The target was a predicted kinase from Blastococcus, or possibly one domain of it. Its binding site comprised a beta strand, the helices and loops around it, and a proline-rich stretch near the N-terminus.

Target sequence: MVSSTVPSAAGRRGAPPERSGRALLVVGGLPGSGKTTLLRRLLAHDGPAGTALDSEDVAGRLRRAAPGVPYRLLRPWVHAWHRWRVLRAVGGNAPLVVLTDPWTSRSWRGLVVRAARRSGRSLRLVLLDVPPQLAREGQRARGRAVPEGRMRRHATRWRRYLARVGATPSAGDAVLVVDRRAAGELTWAAALGEACPPAGSGAPPRRC

Starting minibinder, 71 residues: MEEFFRRLEAKAREVDPSKRGFSVYYILLMRVNSEETTAVFLLLADDGRFFRAFAHLRDGRMTVRLEPYSA

The predicted pose of the binder on its target:
């Protein structure tokens, strides 16, 4: 129950999702699209208490632990460890779990969403709609490149997913699809699907 | 993005003048690119009722369609 709906006490239909409830925020997009940059920018500002998981964290930790090992040999461990960390965090007690993920795997999306629902978390998505050319440029700027075949597969799956996003949204879920520019202006409130009411609107005050 | 919210609230008042005003309450869906913005918002009317707003902004023109919210 949203506390801002004072006149709509017991019995009112159409009440929106609980704004102070536990949530999962997924930042999705192609490798090199700016997911980590967006996450770091948001974390640099005051926001909700929570746990943040970046898919590149595990890769960095394993490379430092095994510096002579080619990344292709580390990749299965990176994926397994990251996925375990995500499921553990989603099942935990943090008010907000934020993660970055390409979000191109249907089975992984399904697993994460089910885990979130089992834990009573509403889902919020920020999907970076960046052309593959710009994503590849972002990879080069970091000095890393995803193999071309893998990138092509991600881009195909991503395009399909974005074409489907926008079916009737459920009341508990928020979906933002933003380009590089809009992502740079994104606030915590917008990312979580919350908007500040205008001053003097009669709605209860909210943190922005 | 805050300008978009302000324009949406103003446009919603034009679409349904029986309400004194609308407040943007929740973003259900928003797609933003350099050419256009399409969105579905949850608005709170001054009478405490919620509305689903379907908004489209292109070339500086915004269109809005309202429907009562049913959960």
């Amino acid at each position: 129950m949203v506390s801002s709906t004072v006149p709509s006490a017991a019995g009112r239909r159409g009440a929106p999702p609980e704004r102070s409830g536990r949530a999962l925020l997924v930042v999705g997009g192609l490798p090199g699209s700016g997911k980590t940059t967006l996450l770091r920018r948001l974390l640099a500002h005051d926001g909700p208490a929570g746990t943040a998981l970046d898919s590149e964290d595990v890769a960095g930790r394993l490379r430092r632990a095994a510096p002579g090992v080619p990344y292709r040999l580390l990749r299965p461990w990176v994926h397994a460890w990251h996925r375990w960390r995500v499921l553990r965090a989603v099942g935990g007690n943090a008010p907000l779990v934020v993660l970055t993920d390409p979000w191109t795997s249907r089975s992984w999306r399904g697993l994460v969403v089910r885990a979130a629902r089992r834990s009573g978390r509403s889902l919020r998505l920020v999907l970076l709609d960046v052309p593959p050319q710009l994503a590849r440029e972002g990879q080069r700027a970091r000095g890393r490149a995803v193999p071309e075949g893998r990138m092509r597969r991600h881009a195909t799956r991503w395009r399909r997913y974005l074409a489907r996003v926008g079916a009737t949204p459920s009341a508990g879920d928020a979906v933002l699809v933003v380009d590089r520019r809009a992502a740079g202006e994104l606030t915590w409130a917008a990312a979580l699907g919350e908007a500040c009411p205008p001053a003097g609107s009669g709605a209860p005050p909210r943190r922005c | 993005m805050e300008e978009f919210f302000r324009r949406l609230e103003a446009k919603a008042r034009e679409v349904d003048p029986s309400k004194r005003g609308f407040s943007v309450y929740y973003i259900l869906l928003m797609r933003v690119n350099s050419e256009e913005t399409t969105a579905v918002f949850l608005l709170l009317a001054d009478d405490g009722r919620f509305f689903r707003a379907f908004a489209h902004l292109r070339d500086g023109r915004m269109t809005v369609r309202l429907e009562p919210y049913s959960a």

All structures and binding outcomes described here were computed, and none was measured. In the starting model, the binder's first strand paired with the target through backbone hydrogen bonds to target Val175, Val177 and Asp179. Each round made one replacement in the best design so far, called the current lead.

The first round tested Met30Arg, which was probably a far weaker binder than the starting design. Binder Met30, in the first strand, had rested against target Leu176 while its backbone bonded to target Val175 and Val177. With arginine, the binder could not be placed reliably. A charge was presumably hard to accommodate beside that hydrophobic surface, and methionine stayed.

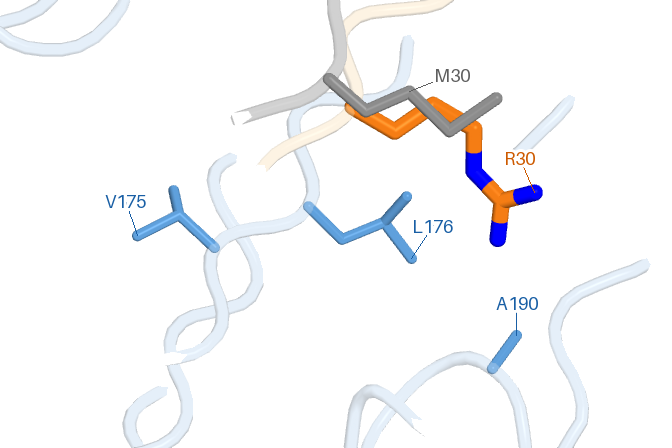
Met30Arg is shown with the old side chain in gray, the new one in orange, and target Val175, Leu176 and Ala190 in blue. Here and below, any dashes link polar atoms that lie close in one sampled model; a bond that most other predictions lack is treated as absent in the text.

Leu28Phe, compared with the same lead, was predicted to bind better. Both residues made the first-strand backbone bond to target Val175, but leucine lay against target Pro169, whereas phenylalanine met target Pro17. Aromatic rings pack well on proline, which may have outweighed the loss of binder Tyr26's contacts with target Arg124 and Ala174. The replacement was carried forward.

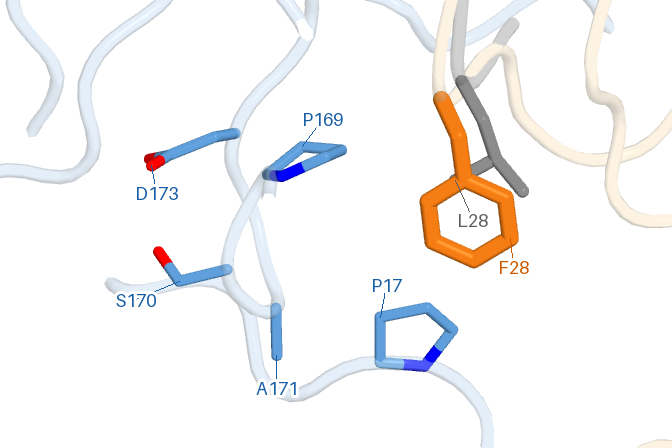
Leu28Phe is shown with target Pro17, Pro169 and Asp173.

The predicted effect of Arg52Glu on binding was an improvement. Arginine, in the binder's third strand, had no stable partner, while glutamate lay against target Arg12. The binder shifted, its Tyr69 also reached Arg12, and its Tyr26 regained target Arg124 and Ala174. Although no salt bridge appeared, reversing the charge plausibly suited this arginine-bearing loop. This variant became the current lead.

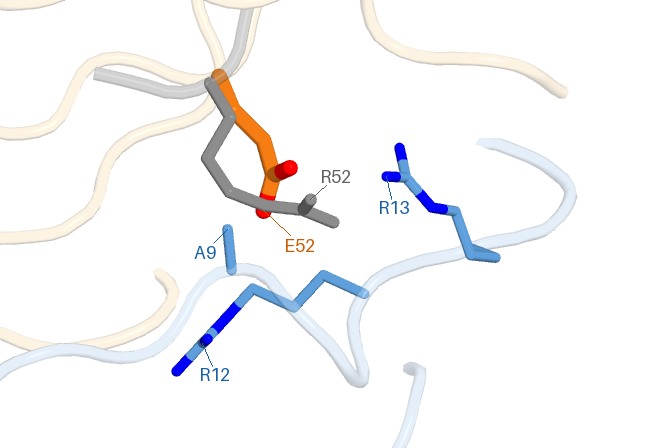
Arg52Glu is shown with target Ala9, Arg12 and Arg13.

Versus that lead, Tyr26His was probably an equally good binder. The first-strand tyrosine had touched target Pro17, Arg124, Ala174 and Gly193, and hydrogen-bonded to Arg124 and the backbone of target Gly172. Histidine kept Pro17 and bonded to the backbones of target Asp173 and Gly193, while binder Glu52 lost target Arg12. Gains and losses apparently balanced, and the lead was unchanged.

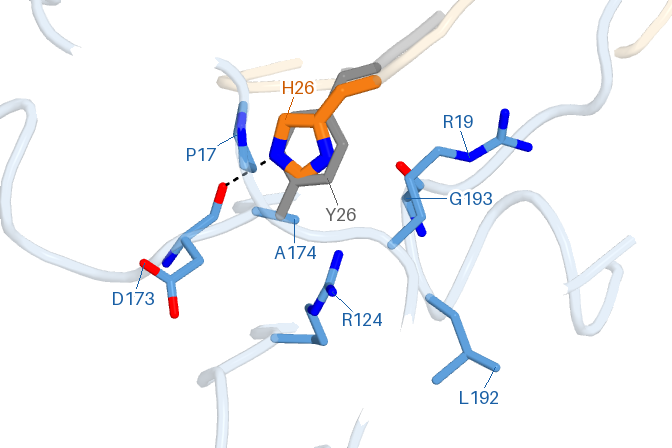
Tyr26His is shown with target Pro17, Arg124, Asp173 and Gly193.

Ser34Tyr came out equivalent to the current lead in modelled binding. This binder loop position bonded to target Asp179 through its own backbone, which either residue could supply. The ring added no contact and was not adopted.

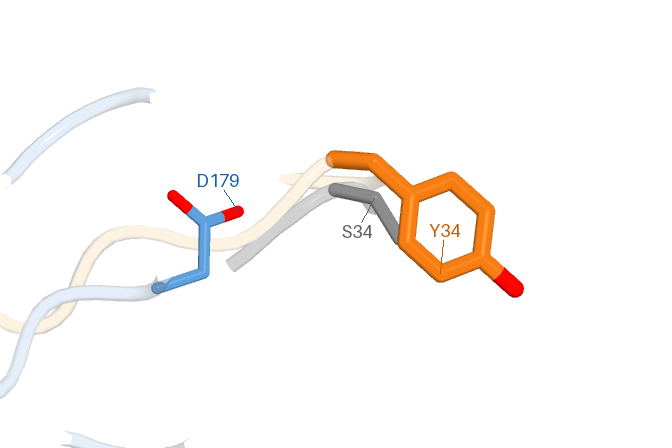
Ser34Tyr is shown with target Asp179.

The computed effect of Tyr26Leu was a reduction in binding. Leucine packed against target Pro17, Arg19 and Glu194, and binder Ile27 gained target Ala190, but tyrosine's side-chain hydrogen bonds were gone. Hydrophobic contact alone seemed insufficient here, so the lead kept tyrosine.

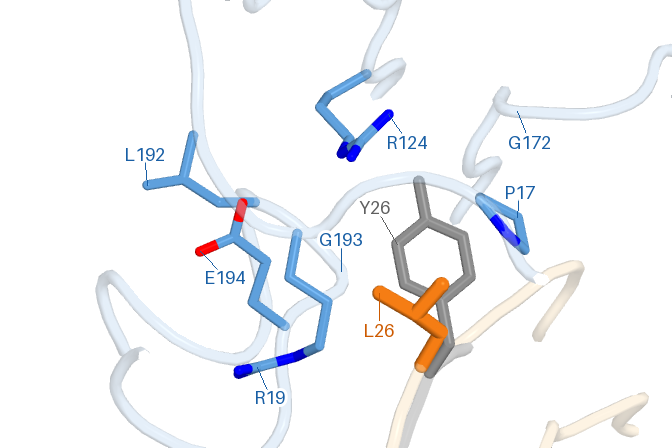
Tyr26Leu is shown with target Pro17, Arg19, Arg124 and Glu194.

The Ala39Gly variant was probably a stronger binder than the current lead. Alanine, in the binder's second strand, had only grazed target Pro7, and glycine made no lasting contact. Binder Tyr69 also lost its contacts with target Arg12 and Ala15. These changes did not explain the gain, but the replacement was carried forward.

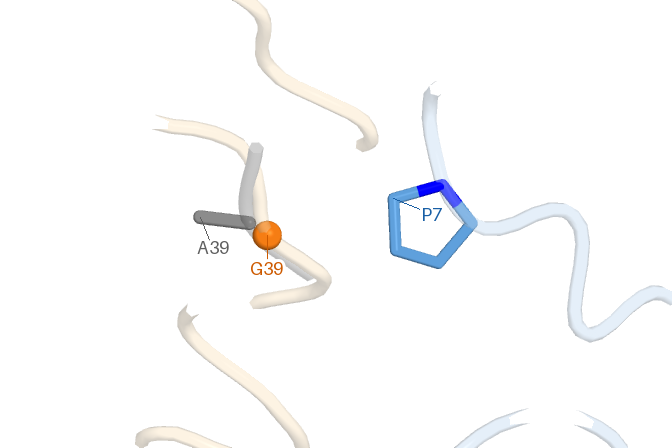
Ala39Gly is shown with target Pro7.

Arg65Ser, set against this new lead, gave about the same predicted binding. Neither residue engaged the target consistently from this position in the binder's fourth strand, which probably accounted for the indifference. Arginine was retained.

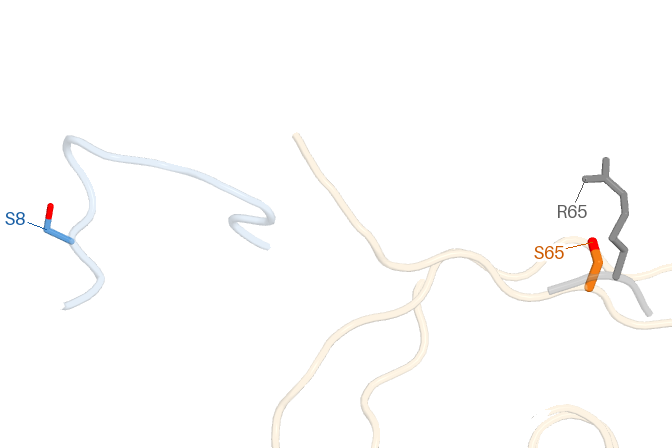
Arg65Ser is shown with target Ser8.

The expected effect of Tyr25Asn on binding was neutral. In the binder's first strand, tyrosine had leaned on target Arg19, whereas asparagine reached that residue through a backbone hydrogen bond. One interaction may have compensated for the other, and the lead stood.

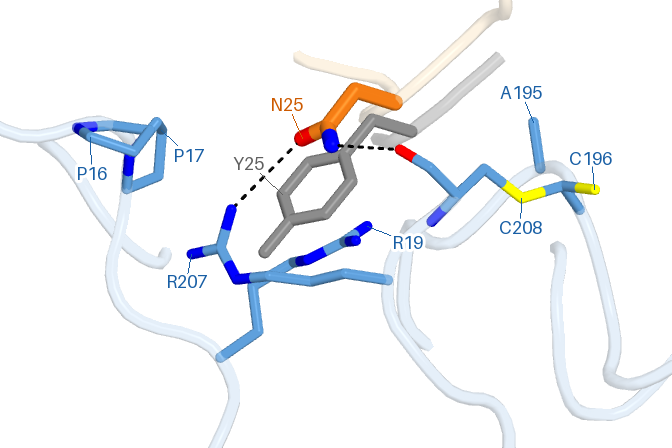
Tyr25Asn is shown with target Pro16, Pro17 and Arg19.

Versus the current lead, Met30Val was probably the weaker binder. Valine preserved the backbone bonds to target Val175 and Val177 and still touched target Leu176. Binder Tyr25 and Tyr69 even gained interactions, so the contacts offered no clear explanation. Taken with the arginine result, this suggested a preference for a side chain both long and nonpolar, and methionine stayed.

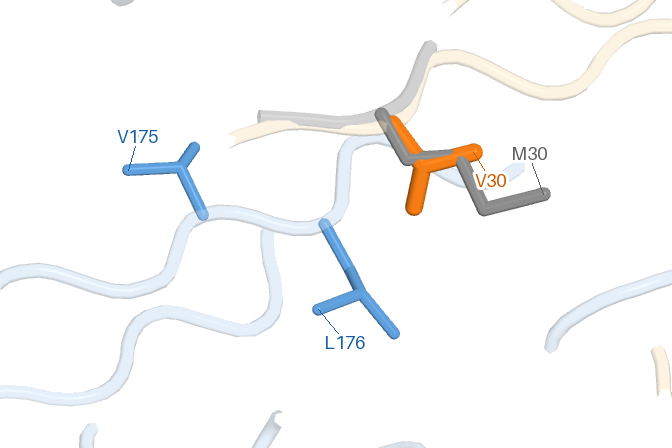
Met30Val is shown with target Val175 and Leu176.

Val32Met matched the current lead in computed binding. Methionine kept the first-strand backbone bonds to target Val177 and Asp179 and the packing against target Ala182, but lost target Val178. As the binder shifted, its Asn33 reached Asp179 and its Met30 left target Leu176. The larger nonpolar residue appeared to be tolerated without benefit and was not kept.

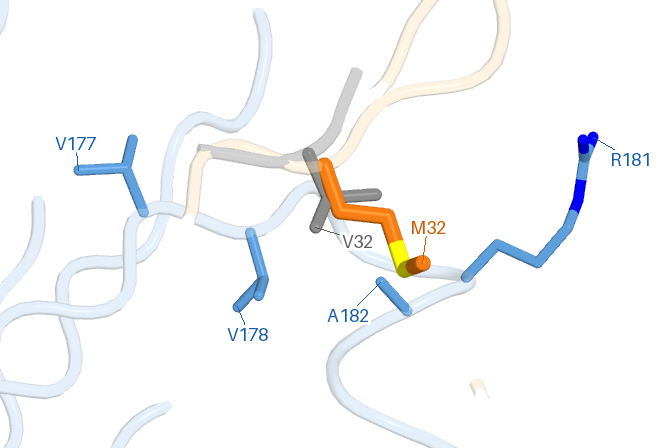
Val32Met is shown with target Val177, Val178 and Ala182.

The predicted effect of Ala71Asn was neutral. At the binder's C-terminus, alanine had brushed target Gly14 and Ala15, and asparagine added only a similarly faint contact with target Pro16. Such glancing contacts probably contributed little, and alanine remained.

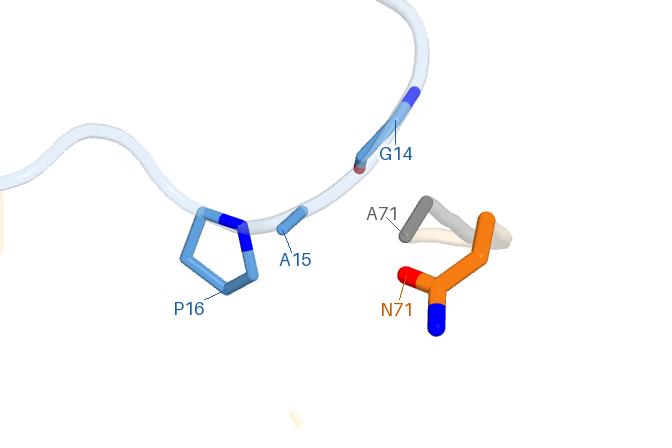
Ala71Asn is shown with target Gly14, Ala15 and Pro16.

The Val32Arg variant was probably a far weaker binder than the current lead. Valine had paired with target Val177 and Asp179, but arginine bonded to the backbone of target Val175 and lay against target Pro169, with the binder in a different pose. Since methionine had been tolerated, charge more likely than length alone upset the pairing beside target Val178 and Ala182. The replacement was set aside.

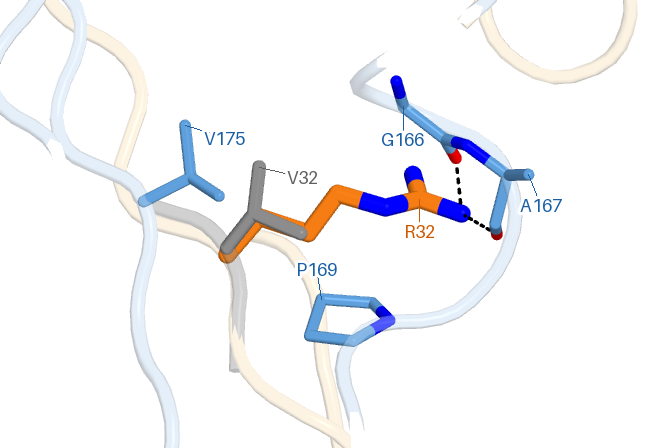
Val32Arg is shown with target Pro169 and Val175, with the old binder laid onto the new pose.

Tyr26His, tested again on the lead that now carried Gly39, was predicted to bind better. As before, histidine exchanged tyrosine's broader contacts for packing against target Pro17 and hydrogen bonds to the backbones of target Asp173 and Gly193. This time no contact was lost elsewhere, which may have tipped the balance, although the contacts did not show how binder Gly39 mattered. Histidine was carried forward, illustrating that a replacement's value can depend on the surrounding sequence.

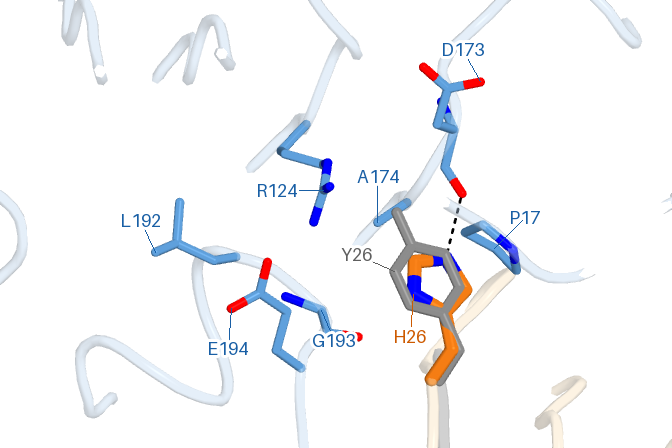
Tyr26His is shown with target Pro17, Asp173, Gly193 and Glu194.

The modelled effect of Leu29Glu was a reduction in binding. The first-strand leucine had packed against target Val175, whereas glutamate only skimmed it and target Gly166. Binder Phe28 gained target Arg12, but binder Phe54 lost target Val6. A carboxylate was presumably a poor partner for the nonpolar Val175, and leucine stayed.

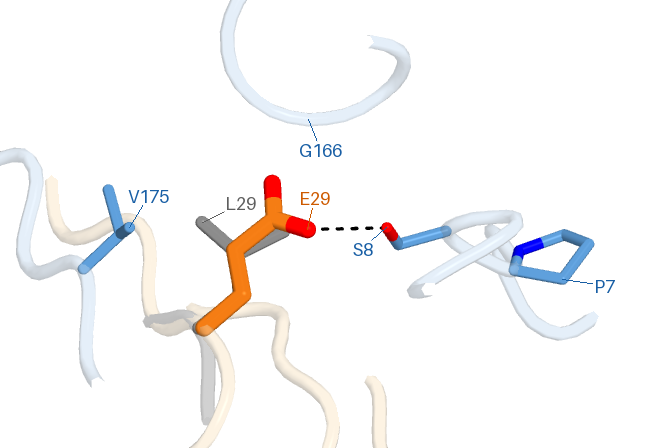
Leu29Glu is shown with target Gly166 and Val175.

Versus the current lead, Ala71Arg was probably an equally good binder. The terminal alanine had no persistent contact in this lead, and arginine scarcely reached target Gly14. The pose shifted, giving binder Glu52 a salt bridge with target Arg13 and binder Tyr25 a hydrogen bond to the backbone of target Pro17, while binder Phe54 lost target Val6. The exchange brought no evident advantage and was not adopted.

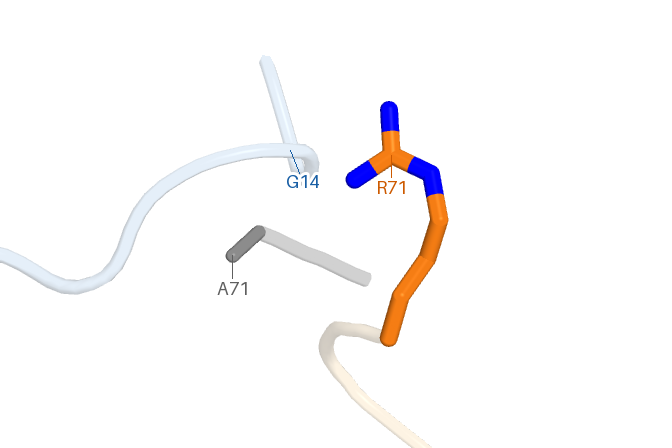
Ala71Arg is shown with target Gly14, with the old binder laid onto the new pose.

The best design of the series was Tyr26His/Leu28Phe/Ala39Gly/Arg52Glu. It was predicted to bind far better than the starting design, and its interface was modelled with confidence.

Final sequence: MEEFFRRLEAKAREVDPSKRGFSVYHIFLMRVNSEETTGVFLLLADDGRFFEAFAHLRDGRMTVRLEPYSA

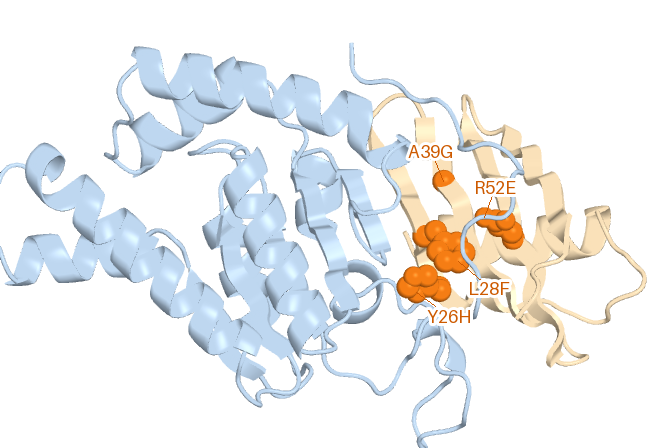
The whole final complex is shown with the target in pale blue, the binder in pale orange, and the side chains that differ from the start as orange spheres.

Overall, the predictions favored a binder whose first strand carried the interface, with backbone bonds from positions 28, 30 and 32 to target Val175, Val177 and Asp179, and from position 27 to target Gly193. Along that strand, they favored an aromatic ring at 28 against target Pro17 and Arg13, leucine at 29, the long nonpolar methionine at 30, and a nonpolar residue such as valine or methionine at 32. Binder position 26 did best with a ring able to form hydrogen bonds, with histidine preferred once glycine occupied position 39.

Beyond that strand, binder Val40, Leu42, Phe50, Phe54 and Tyr69 held the target's N-terminal stretch. The predictions preferred glutamate to arginine at binder position 52 and glycine to alanine at 39, and were indifferent to the replacements tried at 25, 34, 65 and 71. They argued against leucine at 26, valine at 30 and charge in the nonpolar part of the pairing strand, whether glutamate at 29 or, most severely, arginine at 30 or 32.